The target is a DUF3775 domain-containing protein from Pseudoalteromonas.

Target sequence: MNKQQALAEFVTFGPHKAQALNILLSDNSAVSLAISKAMLSVVLAKYLSGEIDEDELENWAGFVELRDEVDCTLIEDYLYALNNPELMGGINLDSIGNMLKLIKG

Starting nanobody (VHH), numbered sequentially along the chain: DVQLVESGGGLVQPGGSLRLSCAASGRTEDAYRMGWFRQAPGKEREFVVAIGEGLVFADAVSLEGRFTISRDNAKNTVYLQINSLRPEDTAVYYCASVPRGRKYEPRDPSDYNYWGQGTLVTVSS

A model of the two together, with the target as the first chain:
């Protein structure tokens, strides 16, 4: 997988995320990724199914907010809530389920 | 520019309810992200609740879930439903907005571009 594919694999908790991380750490070339609402939906669905836990979702939100190669403009309100979970009543099945419904419209 | 007008304030008994309205007119595209703030006598303006892209931002611990924001896009109006009113809720309530595409901190009044004149809520025992 190339570096662009590795970044997308890593930020969506894909099945090859360990290989993706190795590529990201070893390849110094420039890359950028805009996080779409569809990509956010994948991450939220993985939380709701139990594939990732609250800590992993919180760490994800902090990671994508801080990375220059990741553009979060399309999801900034949702990302803000994930990084300030007290403003939505915490990260739990109810709050994340509601967030997913808002994204899907 | 957008004009914001609050209404629905008044005198109410403890335990009562009020519904405040914030109607936007003019450049209503600038009233996309909306927040409610309040200022009690002798205190700083404090964050109550905000709505952005349908997502509600509220400090549930400090407000105990008594404050509910909603939006009617057809009327360019946001509402603040206040239930189980207490004397400490006595304040002037302000609505405020931030245009789409602007970075902002929902809890920071200095990040809001447009403000209404306020509506007074008085809760007396």
């Amino acid at each position: 997988m190339n570096k662009q594919q590795a970044l997308a694999e890593f930020v969506t908790f894909g099945p090859h995320k360990a290989q993706a991380l190795n590529i990201l750490l070893s390849d110094n070339s420039a890359v950028s990724l805009a996080i779409s609402k569809a990509m956010l939906s994948v991450v939220l669905a993985k939380y709701l199914s139990g594939e990732i836990d609250e800590d992993e979702l919180e760490n994800w939100a902090g990671f994508v907010e801080l990375r220059d190669e990741v553009d979060c403009t399309l999801i900034e309100d949702y990302l803000y809530a994930l990084n300030n979970p007290e403003l939505m009543g915490g990260i739990n099945l109810d709050s994340i389920g509601n967030m997913l419904k808002l994204i899907k419209g | 520019d957008v004009q914001l007008v609050e209404s629905g304030g008044g005198l109410v008994q403890p335990g009562g309810s009020l519904r405040l309205s914030c109607a936007a007119s003019g450049r209503t595209e600038d009233a996309y992200r909306m927040g409610w703030f309040r200022q009690a006598p002798g205190k700083e303006r404090e964050f109550v609740v905000a709505i952005g892209e349908g997502l509600v931002f509220a400090d549930a611990v400090s407000l105990e879930g008594r404050f509910t924001i909603s939006r009617d896009n057809a009327k360019n109006t946001v509402y603040l439903q206040i239930n189980s009113l207490r004397p400490e809720d006595t304040a002037v309530y302000y609505c405020a907005s931030v245009p789409r595409g602007r970075k902002y901190e929902p809890r920071d009044p200095s990040d809001y571009n447009y403000w209404g004149q306020g509506t007074l809520v008085t809760v007396s025992s």

All structures and binding effects here are predictions rather than measurements, and they may be mistaken.

The first design carries p.Pro106Val in the binder's CDR3 and comes out far ahead of the starting nanobody in the prediction. Proline rests against target Tyr80. Valine keeps that contact, reaches target Leu87 and adds a backbone hydrogen bond to Tyr80. Unlike proline, valine has a backbone NH to donate, which may explain the gain. Binder Tyr32 also begins to touch and hydrogen-bond with target Asp77. The swap is kept.

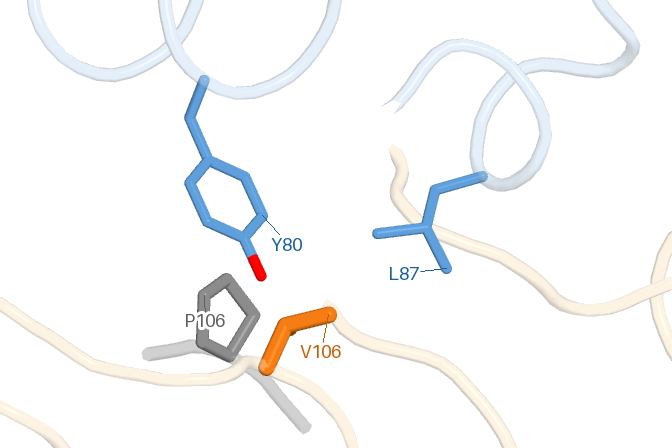
Close-up of p.Pro106Val with target Tyr80 and Leu87, showing the old side chain in gray, the new one in orange and target residues in blue. The close-ups each come from a single predicted structure, whose polar contacts are dashed; the text goes by what most predictions agree on, which may be fewer bonds.

With p.Glu53Ser in CDR2, the design falls behind the best design so far in the prediction. Both residues make a backbone hydrogen bond to target Asp77, but only glutamate forms a salt bridge with target Lys37. The short, neutral serine gives up that charge pair with nothing in return here, the likely cost. Glu53 stays.

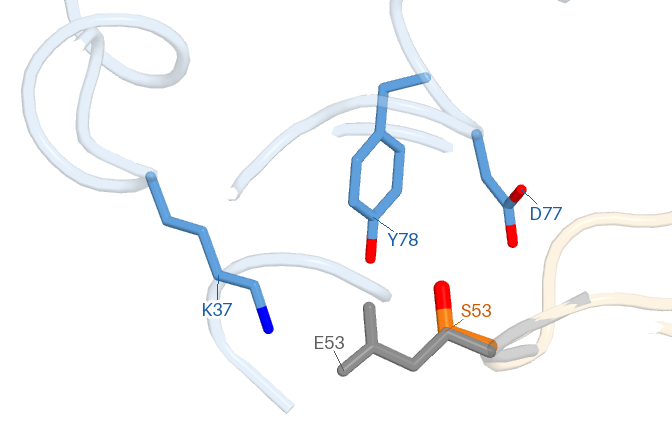
The p.Glu53Ser swap beside target Lys37, Asp77 and Tyr78.

Next door, p.Gly52Leu comes out behind in the prediction. Glycine only grazes target Asp77, whereas leucine lies against it, and binder Tyr104 gains a hydrogen bond to the same aspartate. However, binder Tyr32 and Phe57 lose their packing against Asp77, and Glu53 loses its backbone hydrogen bond. The added bulk seems to unsettle these neighbors, and the swap is set aside.

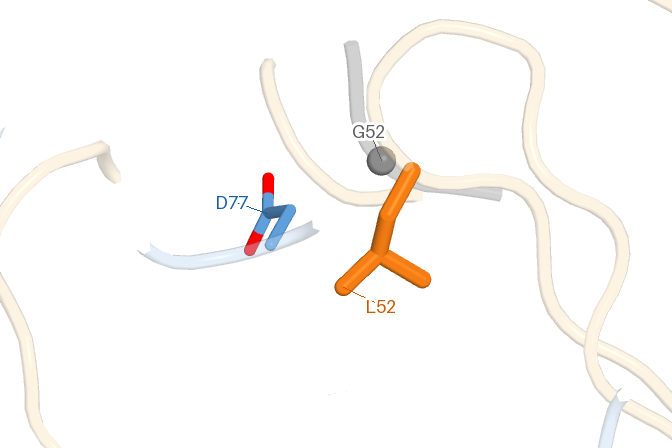
The p.Gly52Leu swap next to target Asp77.

The combination p.Gly52Leu + p.Glu53Ser + p.Leu55Ile comes out ahead of the best design so far in the prediction. Leu52 again meets target Asp77, and the hydrogen bond from binder Tyr104 reappears. Ser53 gives up the salt bridge to target Lys37 but now hydrogen-bonds to Asp77 and fits against both it and target Tyr78. At binder position 55, leucine touched target Asp77, Tyr78 and Leu102, while isoleucine touches Tyr78 and Ala81. Binder Tyr32 and Phe57 lose their contacts with Asp77.

Two swaps that each lost ground alone are thus part of a gain. Perhaps the small serine and the reshaped residue 55 let the loop accommodate Leu52, but p.Leu55Ile has not been tried alone, so no single swap can take the credit. All three are carried forward.

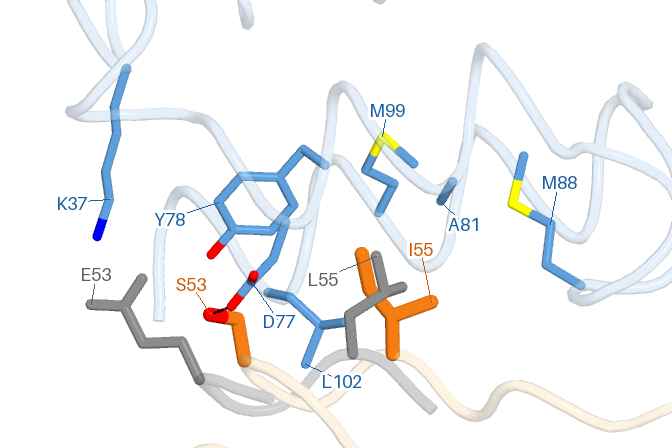
The p.Glu53Ser + p.Leu55Ile swaps among target residues including Lys37, Asp77, Tyr78, Ala81 and Leu102.

In CDR3, p.Arg100Ser moves the design ahead in the prediction. Arginine and serine both merely brush target Glu76, so local contacts do not explain the result. The visible change is in CDR2, where binder Ile55 leaves target Ala81 for Met99 and Leu102. These larger hydrophobic partners may suit isoleucine better, though how the swap brings this about is unclear. This becomes the best design so far.

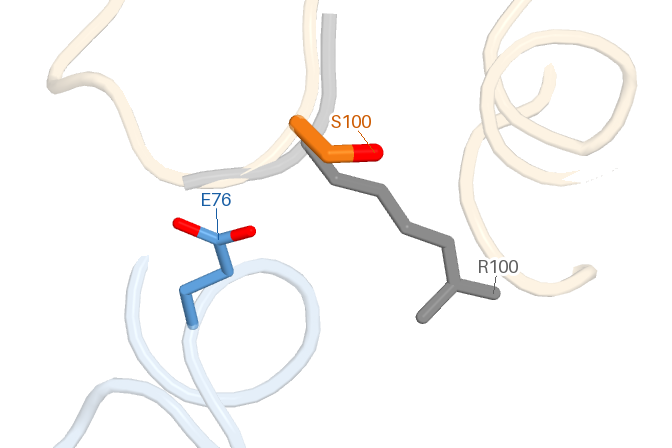
The p.Arg100Ser swap near target Glu76.

The design with p.Ser53Ile + p.Gly101Leu + p.Arg107Ser lands far behind in the prediction. It cannot be placed reliably on the target, so there are no new contacts to read. Beforehand, binder Ser53 hydrogen-bonds to target Asp77, Gly101 makes a backbone hydrogen bond to target Glu76, and Arg107 leans on target Leu87. Losing a hydroxyl, crowding a glycine site or shortening residue 107 could each do harm, and their effects cannot be separated. None is kept.

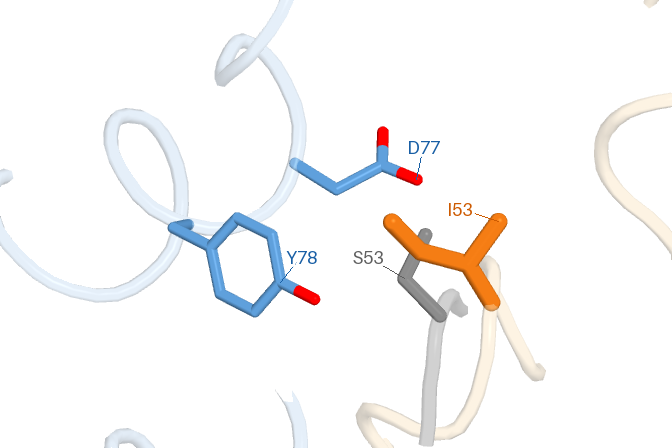
The p.Ser53Ile swap with target Asp77 and Tyr78.

In CDR1, p.Arg33His comes out far behind the best design so far in the prediction. Arginine forms salt bridges with the adjacent target acids Glu76 and Asp77. Histidine, shorter and mostly uncharged, scarcely reaches Asp77, and the lost charge pairing probably drives the drop. CDR2 also shifts: binder Ser53 loses target Tyr78, and Ile55 slips from target Met99 and Leu102 back to Ala81. Arg33 is retained.

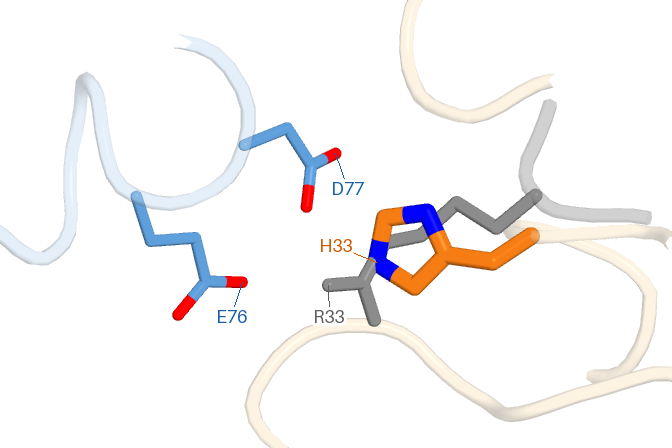
The p.Arg33His swap facing target Glu76 and Asp77.

The prediction puts p.Phe57Leu, in CDR2, behind. Leucine touches the same target residues as phenylalanine, namely Tyr80, Ala81 and Leu87, but probably fills this hydrophobic patch less fully than the broad ring does. Elsewhere, binder Arg33 gains packing against target Glu76, while Ile55 again trades target Met99 and Leu102 for Ala81. Phe57 stays.

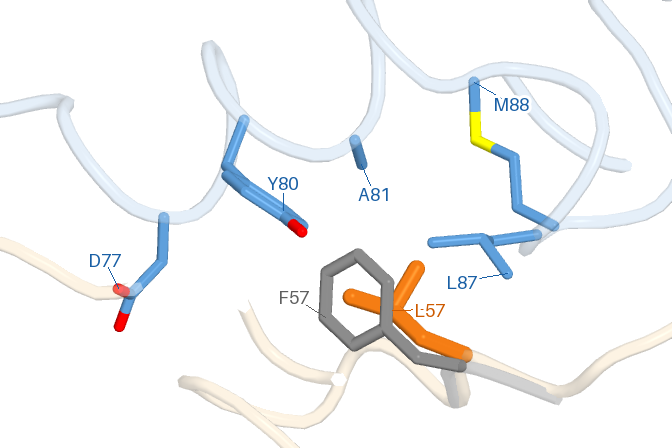
The p.Phe57Leu swap among target Asp77, Tyr80, Ala81, Leu87 and Met88.

Together, p.Phe57Tyr + p.Ser100Thr + p.Tyr104Asp leave the design far behind in the prediction. Tyr57 preserves the ring's contacts and adds a hydrogen bond to the backbone of target Asp77. Thr100, like serine, hardly meets target Glu76. The largest contact change is at binder position 104, where tyrosine hydrogen-bonded to Asp77 and lay against target Tyr80, and aspartate only skims Tyr80. It also brings negative charge toward an acidic surface. That makes p.Tyr104Asp the main suspect, although it is not isolated. All three swaps are dropped.

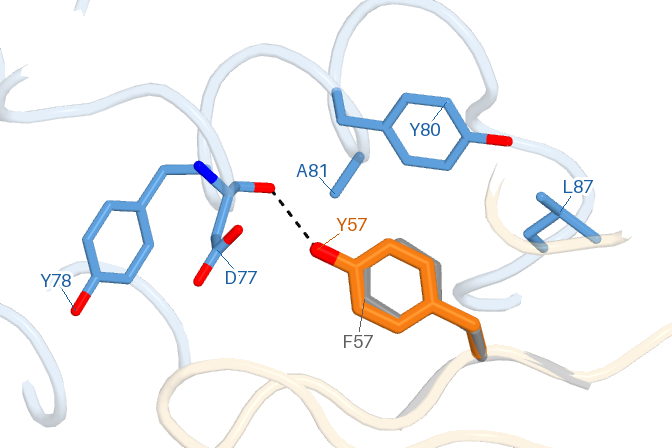
The p.Phe57Tyr swap with target Asp77, Tyr78, Tyr80, Ala81 and Leu87.

With p.Arg107Asp in CDR3, the design comes out far behind in the prediction. Arginine's long side chain rests on target Leu87, whereas aspartate finds no lasting contact. Target Glu86 is nearby and formed a salt bridge with Arg107 in the starting design, so charge repulsion is a plausible contributor. Binder Arg33 gains packing against target Glu76, and Ile55 retreats from target Met99 and Leu102 to Ala81. The swap is discarded.

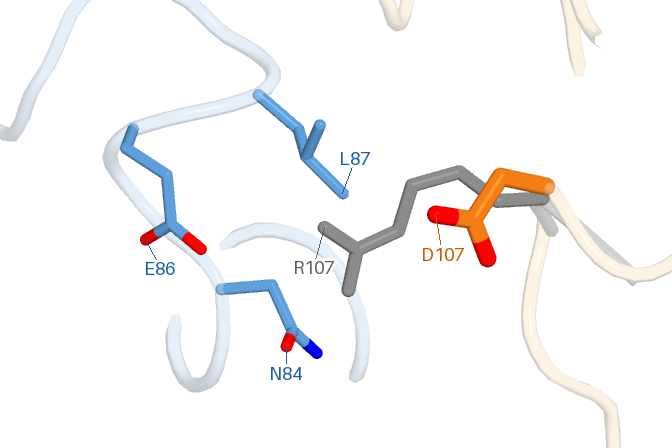
The p.Arg107Asp swap near target Asn84, Glu86 and Leu87.

The CDR2 swap p.Asp59Phe ends up behind the best design so far in the prediction. Aspartate has no consistent partner on the target, and phenylalanine gains one in Leu87. Meanwhile, the backbone hydrogen bond between binder Gly101 and target Glu76 disappears. The added hydrophobic contact apparently does not make up for what is disturbed elsewhere, and Asp59 remains.

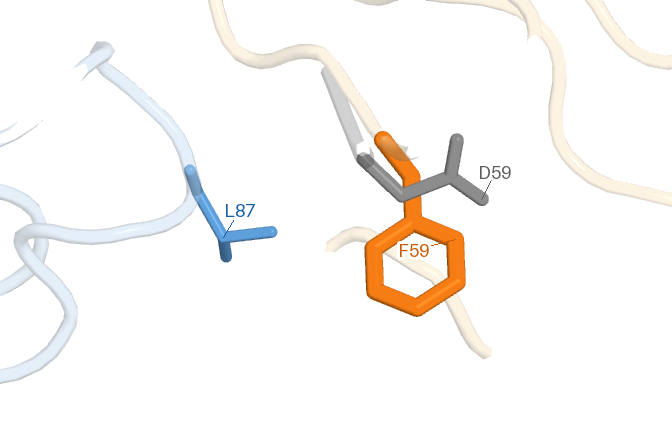
The p.Asp59Phe swap beside target Leu87.

Back in CDR1, p.Arg33Lys falls far behind in the prediction. Lysine still forms salt bridges with target Glu76 and Asp77. However, binder Tyr104 loses its hydrogen bond to Asp77, and Ile55 moves from target Met99 and Leu102 to Ala81. Taken with the histidine result, this suggests that positive charge alone is insufficient. Arginine's reach and flat guanidinium group may hold the two acids in an arrangement that suits the surrounding contacts. Arg33 stays.

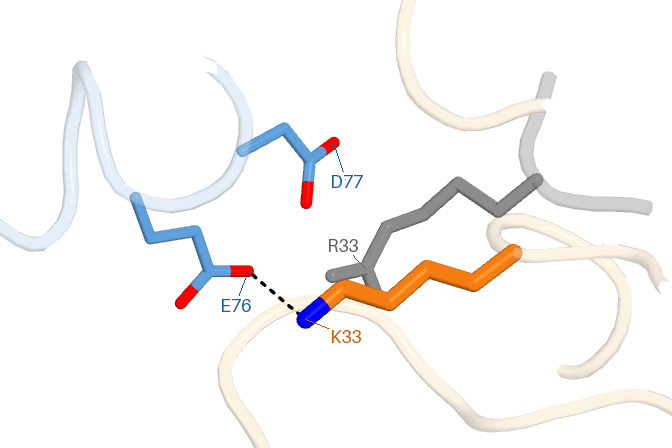
The p.Arg33Lys swap with target Glu76 and Asp77.

The design carrying p.Arg107Met comes out about level with the best design so far in the prediction. Methionine makes only glancing contact with target Leu87, where arginine sat against it. Neither the positive charge nor that packing therefore seems essential, and the aspartate result more likely reflects a short, negative side chain in an unsuitable place. With no gain from the swap, Arg107 is retained.

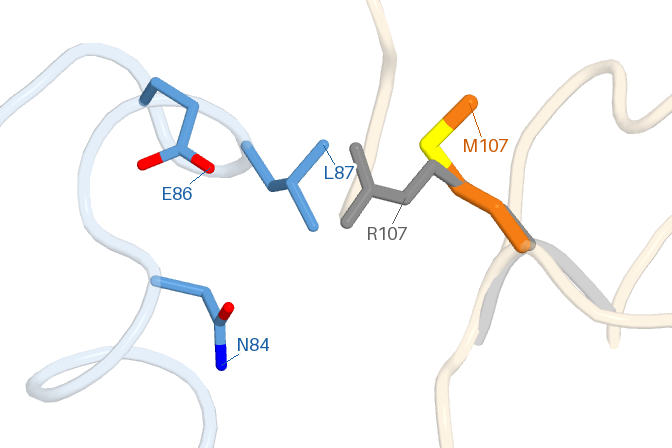
The p.Arg107Met swap alongside target Asn84, Glu86 and Leu87.

In CDR2, p.Ser53Ala puts the design far behind in the prediction. Alanine still fits against target Asp77 and Tyr78 but has no hydroxyl to hydrogen-bond with Asp77. Binder Ile55 also exchanges target Met99 and Leu102 for Ala81. The hydroxyl appears important in the remodelled loop, even though serine was less favorable than glutamate in the original one. Ser53 stays.

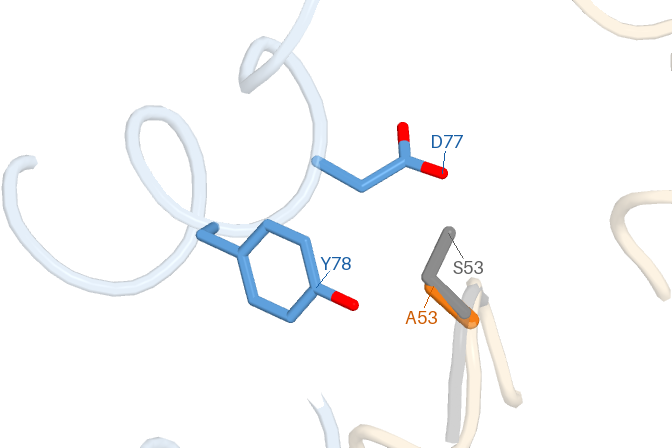
The p.Ser53Ala swap next to target Asp77 and Tyr78.

The CDR3 set p.Tyr104Lys + p.Val106Ile + p.Arg107Tyr comes out behind in the prediction. Lys104 replaces tyrosine's hydrogen bond to target Asp77 with a salt bridge but gives up the packing against target Tyr80. Ile106 keeps valine's backbone hydrogen bond and packing with Tyr80, and Tyr107 keeps the contact with target Leu87. Binder Ser100 gains a hydrogen bond to target Glu76, while binder Glu105 loses its own to Tyr80. Thinner contact around Tyr80 may outweigh the new polar pairs, but no one swap can be blamed. The set is not kept.

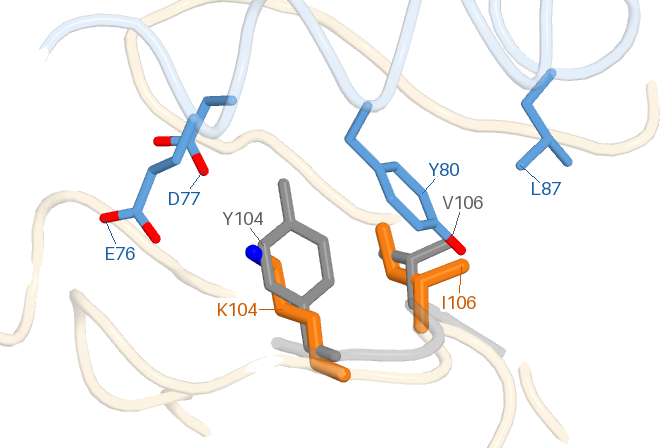
The p.Tyr104Lys + p.Val106Ile swaps with target Glu76, Asp77, Tyr80 and Leu87.

With p.Phe57Asp in CDR2, the design drops far behind in the prediction. No dependable bound arrangement emerges, so the aspartate's contacts are unknown. Phenylalanine covered target Tyr80, Ala81 and Leu87, and a small charged group is presumably a poor match for that hydrophobic patch, especially near target Asp77. This fits the milder setback with leucine, which at least remains nonpolar. Phe57 is retained.

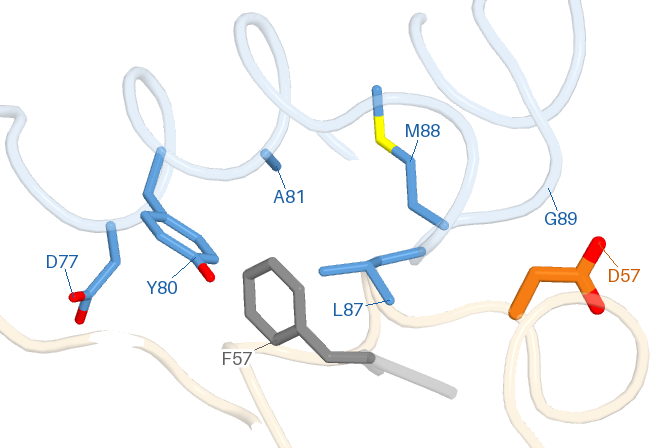
The p.Phe57Asp variant laid onto the earlier design's pose, with target Asp77, Tyr80, Ala81, Leu87, Met88 and Gly89.

The best design overall carries p.Gly52Leu + p.Glu53Ser + p.Leu55Ile + p.Arg100Ser + p.Pro106Val. It comes out far ahead of the starting nanobody in the prediction, and its interface is modelled with confidence.

Final sequence: DVQLVESGGGLVQPGGSLRLSCAASGRTEDAYRMGWFRQAPGKEREFVVAILSGIVFADAVSLEGRFTISRDNAKNTVYLQINSLRPEDTAVYYCASVPSGRKYEVRDPSDYNYWGQGTLVTVSS

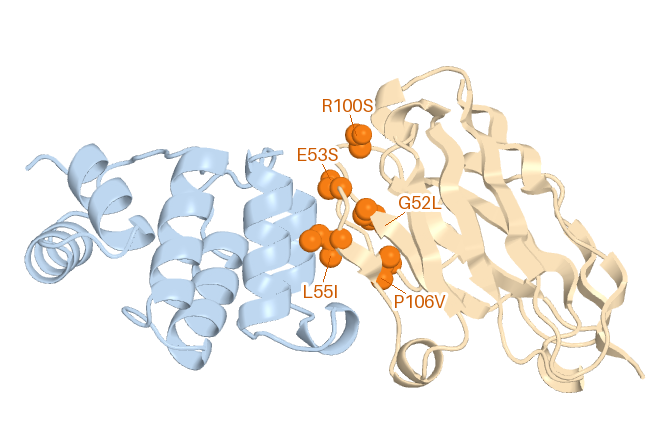
The whole final complex, with the target in pale blue, the binder in pale orange and the side chains that differ from the start as orange spheres.

The predictions favor a binder that surrounds the target's acidic pair, Glu76 and Asp77, with well-placed polar partners. That means arginine at binder position 33 to bridge both acids, and the hydroxyl-bearing Ser53 and Tyr104 to hydrogen-bond with Asp77, while the Gly101 backbone bonds to Glu76. Binder Leu52 and Ser53 are favored as a set with Ile55, and neither helps when introduced alone.

On the neighboring hydrophobic surface, the predictions favor an aromatic ring at binder position 57, with phenylalanine covering target Tyr80, Ala81 and Leu87. Binder Ile55 lies against target Tyr78, Met99 and Leu102, and its loss of the last two recurs in several designs that fall behind, though it is not shown to be the cause. Around target Tyr80, the favored binder has valine at 106, with a backbone free to hydrogen-bond, supported by the Tyr104 ring and a hydrogen bond from Glu105. Binder position 100 does better with serine than arginine, and position 107 accepts arginine or methionine.

In the binder, the predictions disfavor proline at 106, histidine or lysine at 33, loss of the hydroxyl at 53, a smaller or charged residue at 57, phenylalanine at 59, and aspartate at 107 and possibly at 104.